Client: My target is a flavoprotein domain-containing protein: MTNILIGATGSIAAIKIPLLVDFFQKHANINVKVVLTESAHFFVKDMEIHCPVYREQDEWNEWKKISDPILHIELRNWADIMVIAPLDANTLGKLANGLCDNLLTCVLRAWDVSKPVVACPAMNTSMWHHPFTAKHLQVLESVLDYKIIQPISKKLACGDTGIGAMAESQYISDYVLEMIDGKVLAGLTVEDVNK

The starting minibinder has 84 residues: GLSQEEKENFVEIAEALKDGNPNATDKELARRLKKFYPNITFAEIRELRDLAAKELGDPVFRFIYELTLALIEVNKEEEAEEGQ

A model of the two together, with the target as the first chain:
Amino acid sequence: MTNILIGATGSIAAIKIPLLVDFFQKHANINVKVVLTESAHFFVKDMEIHCPVYREQDEWNEWKKISDPILHIELRNWADIMVIAPLDANTLGKLANGLCDNLLTCVLRAWDVSKPVVACPAMNTSMWHHPFTAKHLQVLESVLDYKIIQPISKKLACGDTGIGAMAESQYISDYVLEMIDGKVLAGLTVEDVNK
Amino acid sequence: GLSQEEKENFVEIAEALKDGNPNATDKELARRLKKFYPNITFAEIRELRDLAAKELGDPVFRFIYELTLALIEVNKEEEAEEGQ
């Protein structure tokens, strides 16, 4: 059983999270939970997501007594893999600088570095080309050991194409599933050799 | 008028709604769009329609064109209900 925690941030691409969840839910060995930033919630509030969904206010509403569980610690402990989809420019900057000011960033600030994080950037083309984007991605890759799924080009209103759209939900799903299968095969091979 | 960023956001939201709801009618998608743009004016919708009309051979712009027609219809329905 593999527990996938999806963190969605403030990009229009958050509208695609229900589809990504459905792709993972096709697999009986996978459990899914979603954490939404408030900006991401705006994009999906009228959509059905077929797994447990958590927002900033869920931590505050659940923490009414000192003995109540701390939600971001519970989510971090539950998760085997974090998938940040979409990762907007604002949250990218927060993660690169170690900020933890909402439920998702608190989960990630306390994240077990031995567990993989897959990040799927999504931002307009101007933000994607901004020098801070490259700098912050380097921190995620080099310091935090995140796996980055590159954004893709999509048709723009002006008629041209521009890079910055989140990778297709099927591609993200396939990438994460192969990561899970690779861990199972590697673990079995090591165990077999040691017998 | 609409800024370049506002036009870009409209196209992106419309495509994402279609991708997530492949069996939805244009009118159903237009109603969902109204939740993102509750105060969009007829002039703004016509601006988007005219933008899409420049490249109707492109499947994305053809979809946007049809969606703006549905959005005009939804706006008319809302104005009629408010006038009652």

What is the site like?

Consultant: Target helices supply hydrophobic I12, I15, L19, F42 and F43, along with K16. Strands contribute K154, K155, L156 and G159, and loops add D46, M47, N124, A157, C158 and E168. All structures and binding effects here are computed, and none is measured. Each round is compared with the best design so far, called the reference.

Client: What does N21Y do, in a binder loop?

Consultant: It ranks level with the start, which remains the reference. Neither has a reliably modelled position on the target, so there are no contacts to interpret.

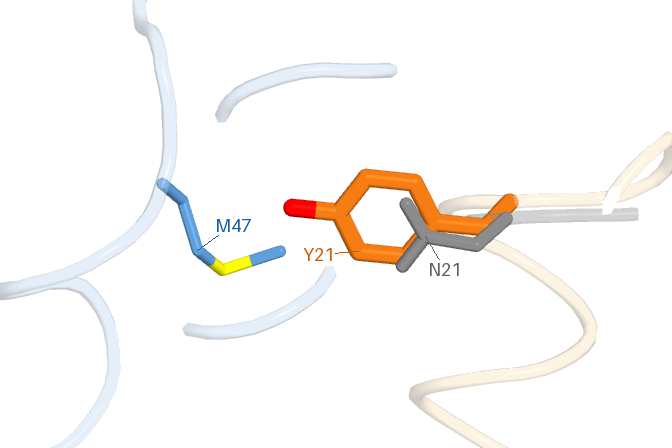
N21Y beside target M47, with the old side chain gray, the new one orange and target residues blue. Each close-up shows one of several predicted models, with close polar atoms joined by dashes; the text counts only contacts that most of the models share.

Client: And D19M, in helix 1?

Consultant: It ranks lower. A negative charge gives way to a hydrophobic chain, but with the docking still uncertain, the cause is unclear.

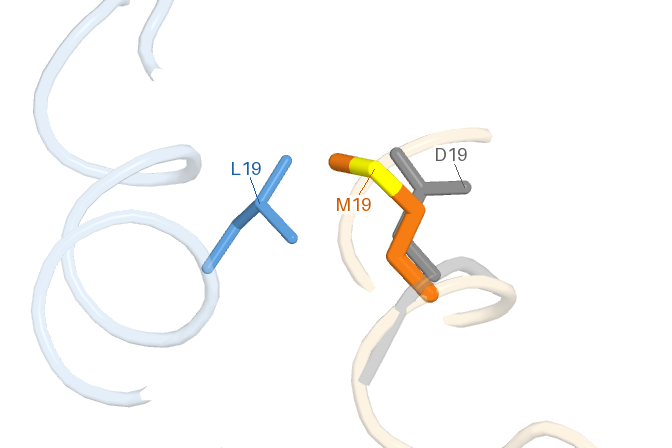
D19M near target L19, with the old binder laid onto the new pose.

Client: What about F36Y, in helix 2?

Consultant: That is a predicted loss. The ring gains a hydroxyl, but neither model is dependable enough to show why that matters.

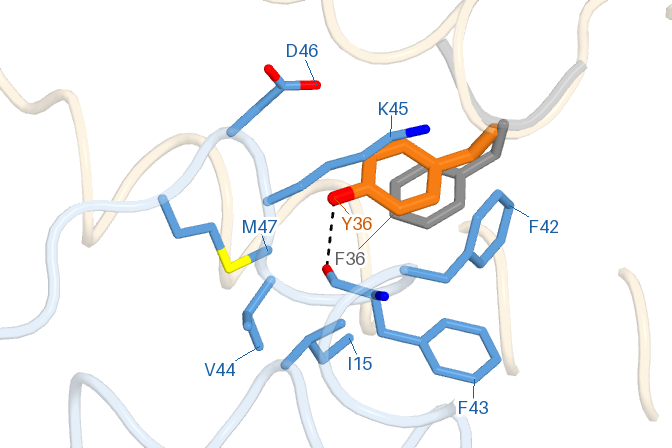
F36Y with target I15, F42, F43 and nearby residues.

Client: How does G20V in helix 1 fare?

Consultant: It brings a large predicted gain and becomes the reference. The binder now has a well-defined placement, with V20 against target I15. Glycine has no side chain to offer, so valine plausibly supplies a missing hydrophobic anchor.

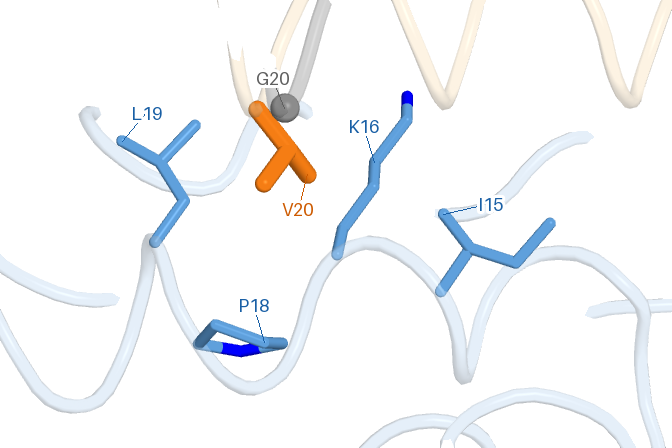
G20V with target I15, K16, P18 and L19.

Client: And K7P, in the same helix?

Consultant: It ranks far lower. Both residues only graze target A157, so the contacts don't explain it. Proline lacks the backbone NH used in helical hydrogen bonds and may distort helix 1.

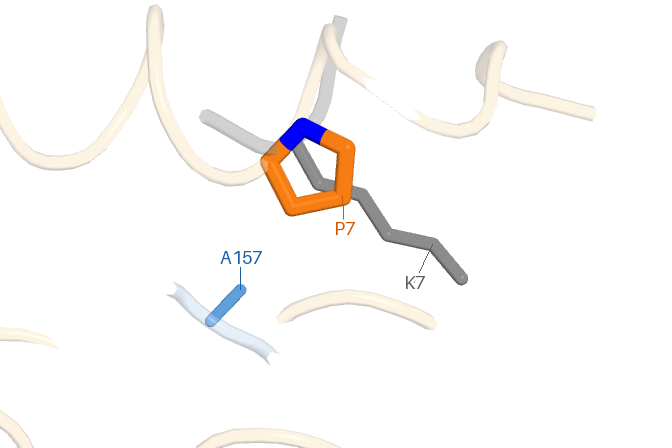
K7P beside target A157.

Client: What happens with D58E, in a loop?

Consultant: It is predicted to weaken binding greatly. D58 lies against target K155 and forms a salt bridge with it, whereas E58 holds no lasting contact. Binder E55 also loses its bridge to K155, and binder F61 leaves target K155 and A157. The charge is unchanged, so the extra methylene probably spoils a close fit.

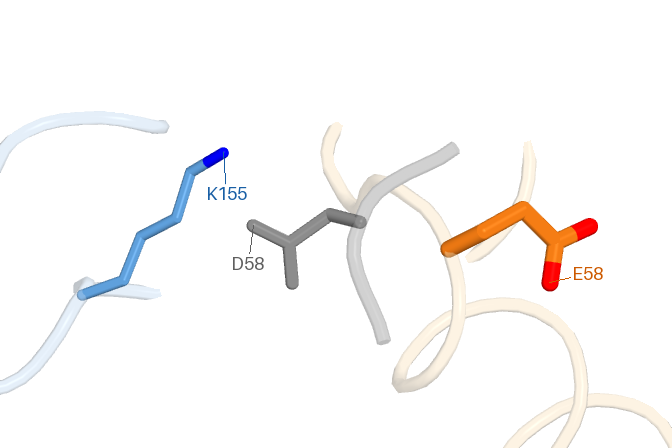
D58E beside target K155.

Client: And the nearby loop mutation E55Y?

Consultant: This ranks higher and is carried forward. Glutamate's salt bridge to target K155 is exchanged for tyrosine packing on target C158 and G159, with a hydrogen bond to the C158 backbone. Binder Q4 and K7 gain packing on target A157, and binder E8 on target L156, while binder D58 loses packing on K155 and F61 on A157. The new fit seems to outweigh those losses.

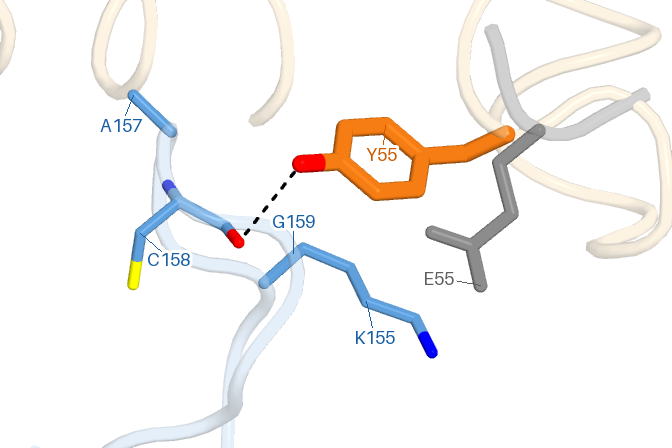
E55Y with target K155, A157, C158 and G159.

Client: What does V60A do, in helix 4?

Consultant: The ranking is essentially unchanged, so valine stays. It rests on target K155, which alanine hardly reaches, suggesting that this contact contributes little.

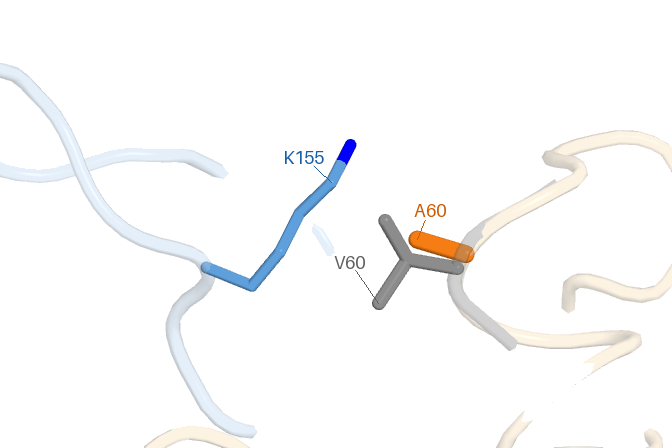
V60A beside target K155.

Client: How about K7M/E8R, both in helix 1?

Consultant: Together they give a large predicted loss. M7 gives up lysine's contact with target A157. E8 packs against target L156 and A157 and hydrogen-bonds to the A157 backbone, while R8 instead pairs with target D160. Binder E12 loses its salt bridge to target K154, and binder Y55 its backbone hydrogen bond. Some added packing by Y55 and F61 apparently cannot compensate, though neither mutation can be blamed alone.

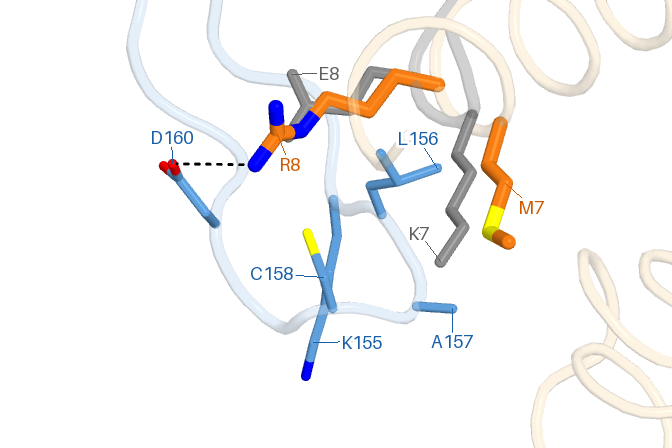
K7M/E8R with target K155, L156, A157, C158 and D160.

Client: And N9V, next along the helix?

Consultant: It ranks below the reference. Either side chain sits against target I12. Binder D19 and V20 gain packing on target K16 as binder K7 loses it on A157, which may reflect a shifted helix but gives no clear explanation.

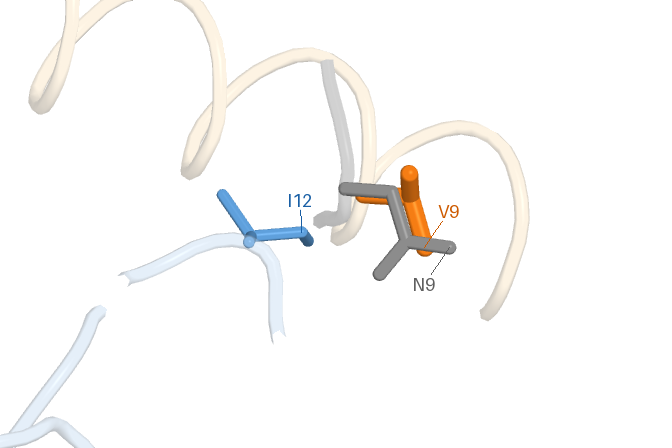
N9V beside target I12.

Client: What about I13Y/F36P, across helices 1 and 2?

Consultant: Predicted binding weakens sharply. Y13 keeps isoleucine's contacts with target I12 and I15 and adds F43. However, F36 covers target I15, F42 and F43, and proline keeps none of that. Binder L17 also replaces V20 against I15. Losing the ring, bending helix 2 or crowding position 13 could each contribute, and this round cannot separate them.

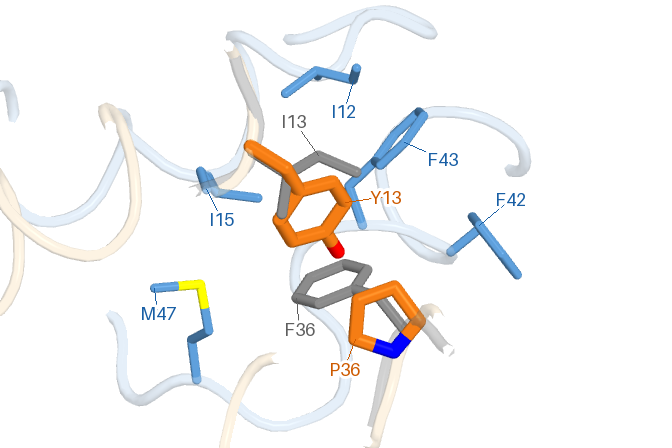
I13Y/F36P with target I12, I15, F42, F43 and M47.

Client: And E8R/E12A, in helix 1?

Consultant: The pair ranks far lower, and the binder can no longer be placed reliably. In the reference, E8 hydrogen-bonds to the backbone of target A157, while E12 touches target I12 and bridges to K154. Removing both acids and adding a positive charge probably suits this lysine-bearing stretch poorly.

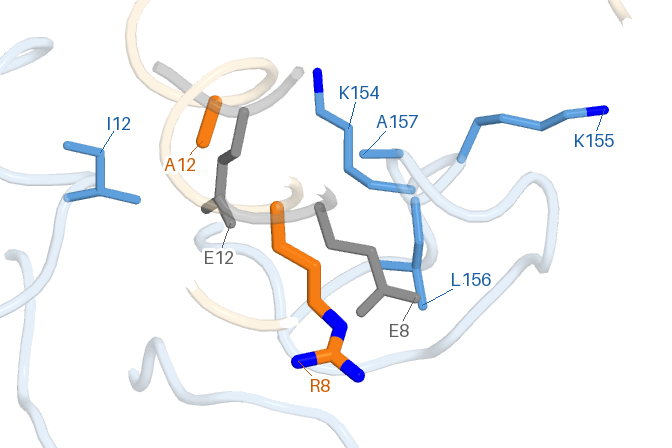
E8R/E12A with target I12, K154, K155, L156 and A157.

Client: How does K35R in helix 2 compare?

Consultant: It is about even, and lysine is retained. K35 lies against target D46, whereas arginine only brushes it. With the charge preserved, close packing here seems unimportant.

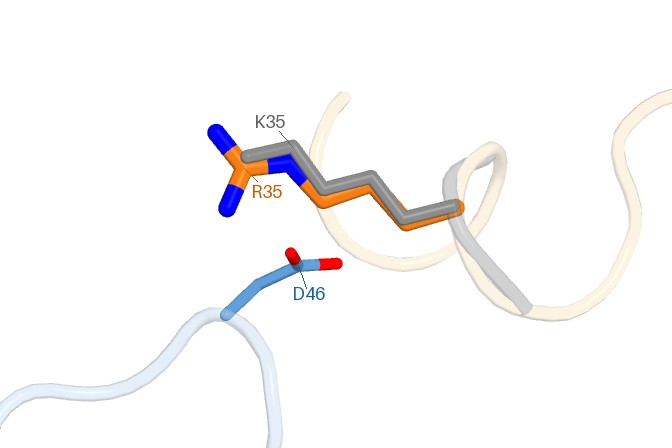
K35R beside target D46.

Client: What comes of Q4Y/E8D, in helix 1?

Consultant: A predicted gain, so both join the reference. Y4 has less contact with target A157 than glutamine does. D8 also gives up packing on A157, but keeps the hydrogen bond to its backbone and the contact with target L156. A shorter acid might hold that bond with less flexibility, but the contacts show no obvious advantage, and neither mutation can take sole credit.

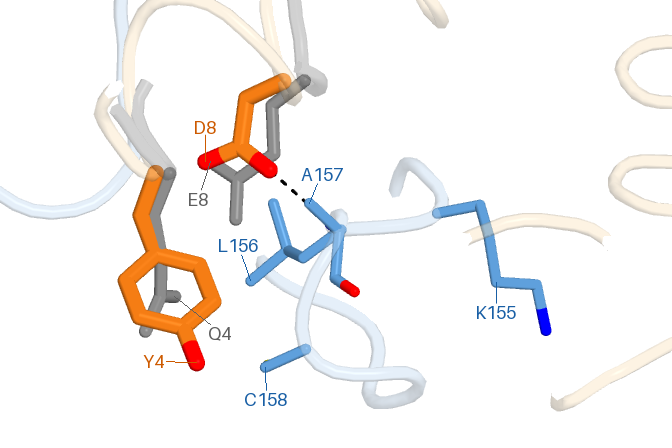
Q4Y/E8D with target K155, L156, A157 and C158.

Client: And D8L?

Consultant: It ranks far lower, and the docking becomes uncertain. Leucine could in principle pack on target L156, but its side chain cannot hydrogen-bond to the A157 backbone. That suggests the polar group at binder position 8 helps locate the helix.

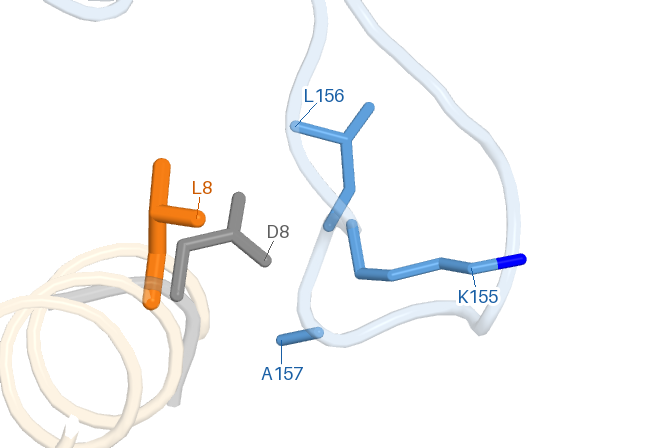
D8L with target K155, L156 and A157.

Client: What does the loop mutation N21Y do on the current reference?

Consultant: Here it is predicted to strengthen binding, and it is kept. Asparagine has no persistent target contact, while tyrosine settles against target M47. Binder V20 also reaches M47, and binder L17 meets target I15. The same mutation is neutral in the first round, so the ring probably helps only once the binder is seated.

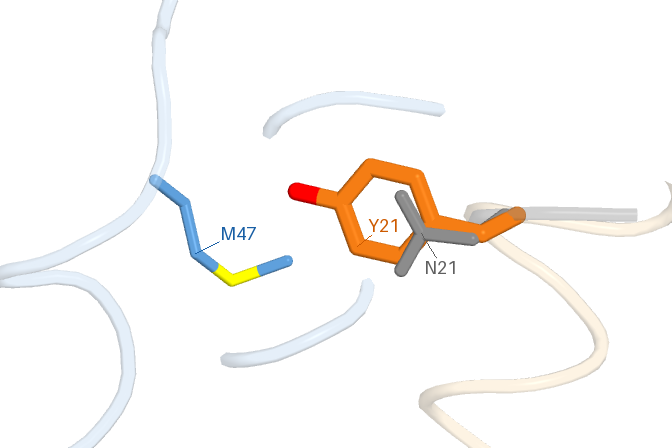
N21Y beside target M47.

Client: Which design ranks highest overall?

Consultant: The one carrying Q4Y/E8D/G20V/N21Y/E55Y, which ranks far above the start and has a confidently predicted interface. Its sequence is: GLSYEEKDNFVEIAEALKDVYPNATDKELARRLKKFYPNITFAEIRELRDLAAKYLGDPVFRFIYELTLALIEVNKEEEAEEGQ

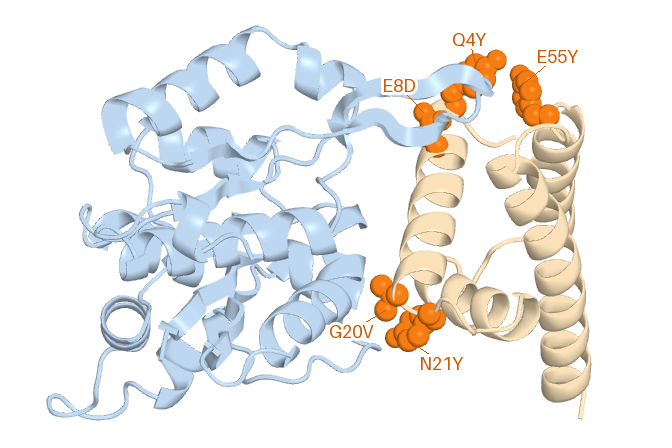
The whole final complex, with the target pale blue, the binder pale orange and side chains that differ from the start as orange spheres.

Client: So what does this target want from a binder?

Consultant: The predictions favor hydrophobic cover for target I12, I15, F43 and M47, supplied by binder I13, L17, V20, Y21 and F36. Single mutations most clearly support valine at 20 and, in a seated binder, tyrosine at 21.

Along target K154 to G159, they favor well-placed polar groups: an acid at binder position 8 for the A157 backbone, glutamate at 12 for K154, tyrosine at 55 for C158 and G159, and aspartate at 58 for K155. Binder D19, which pairs with target K16 in the final model, also looks worth keeping. Positions 35 and 60 tolerate the modest changes tried.

The predictions disfavor leucine at 8, valine at 9, glutamate at 58 and, on the starting design, methionine at 19 or tyrosine at 36. They also argue against proline in the contacting helices and arginine at 8, although P36 and R8 appear only alongside other mutations.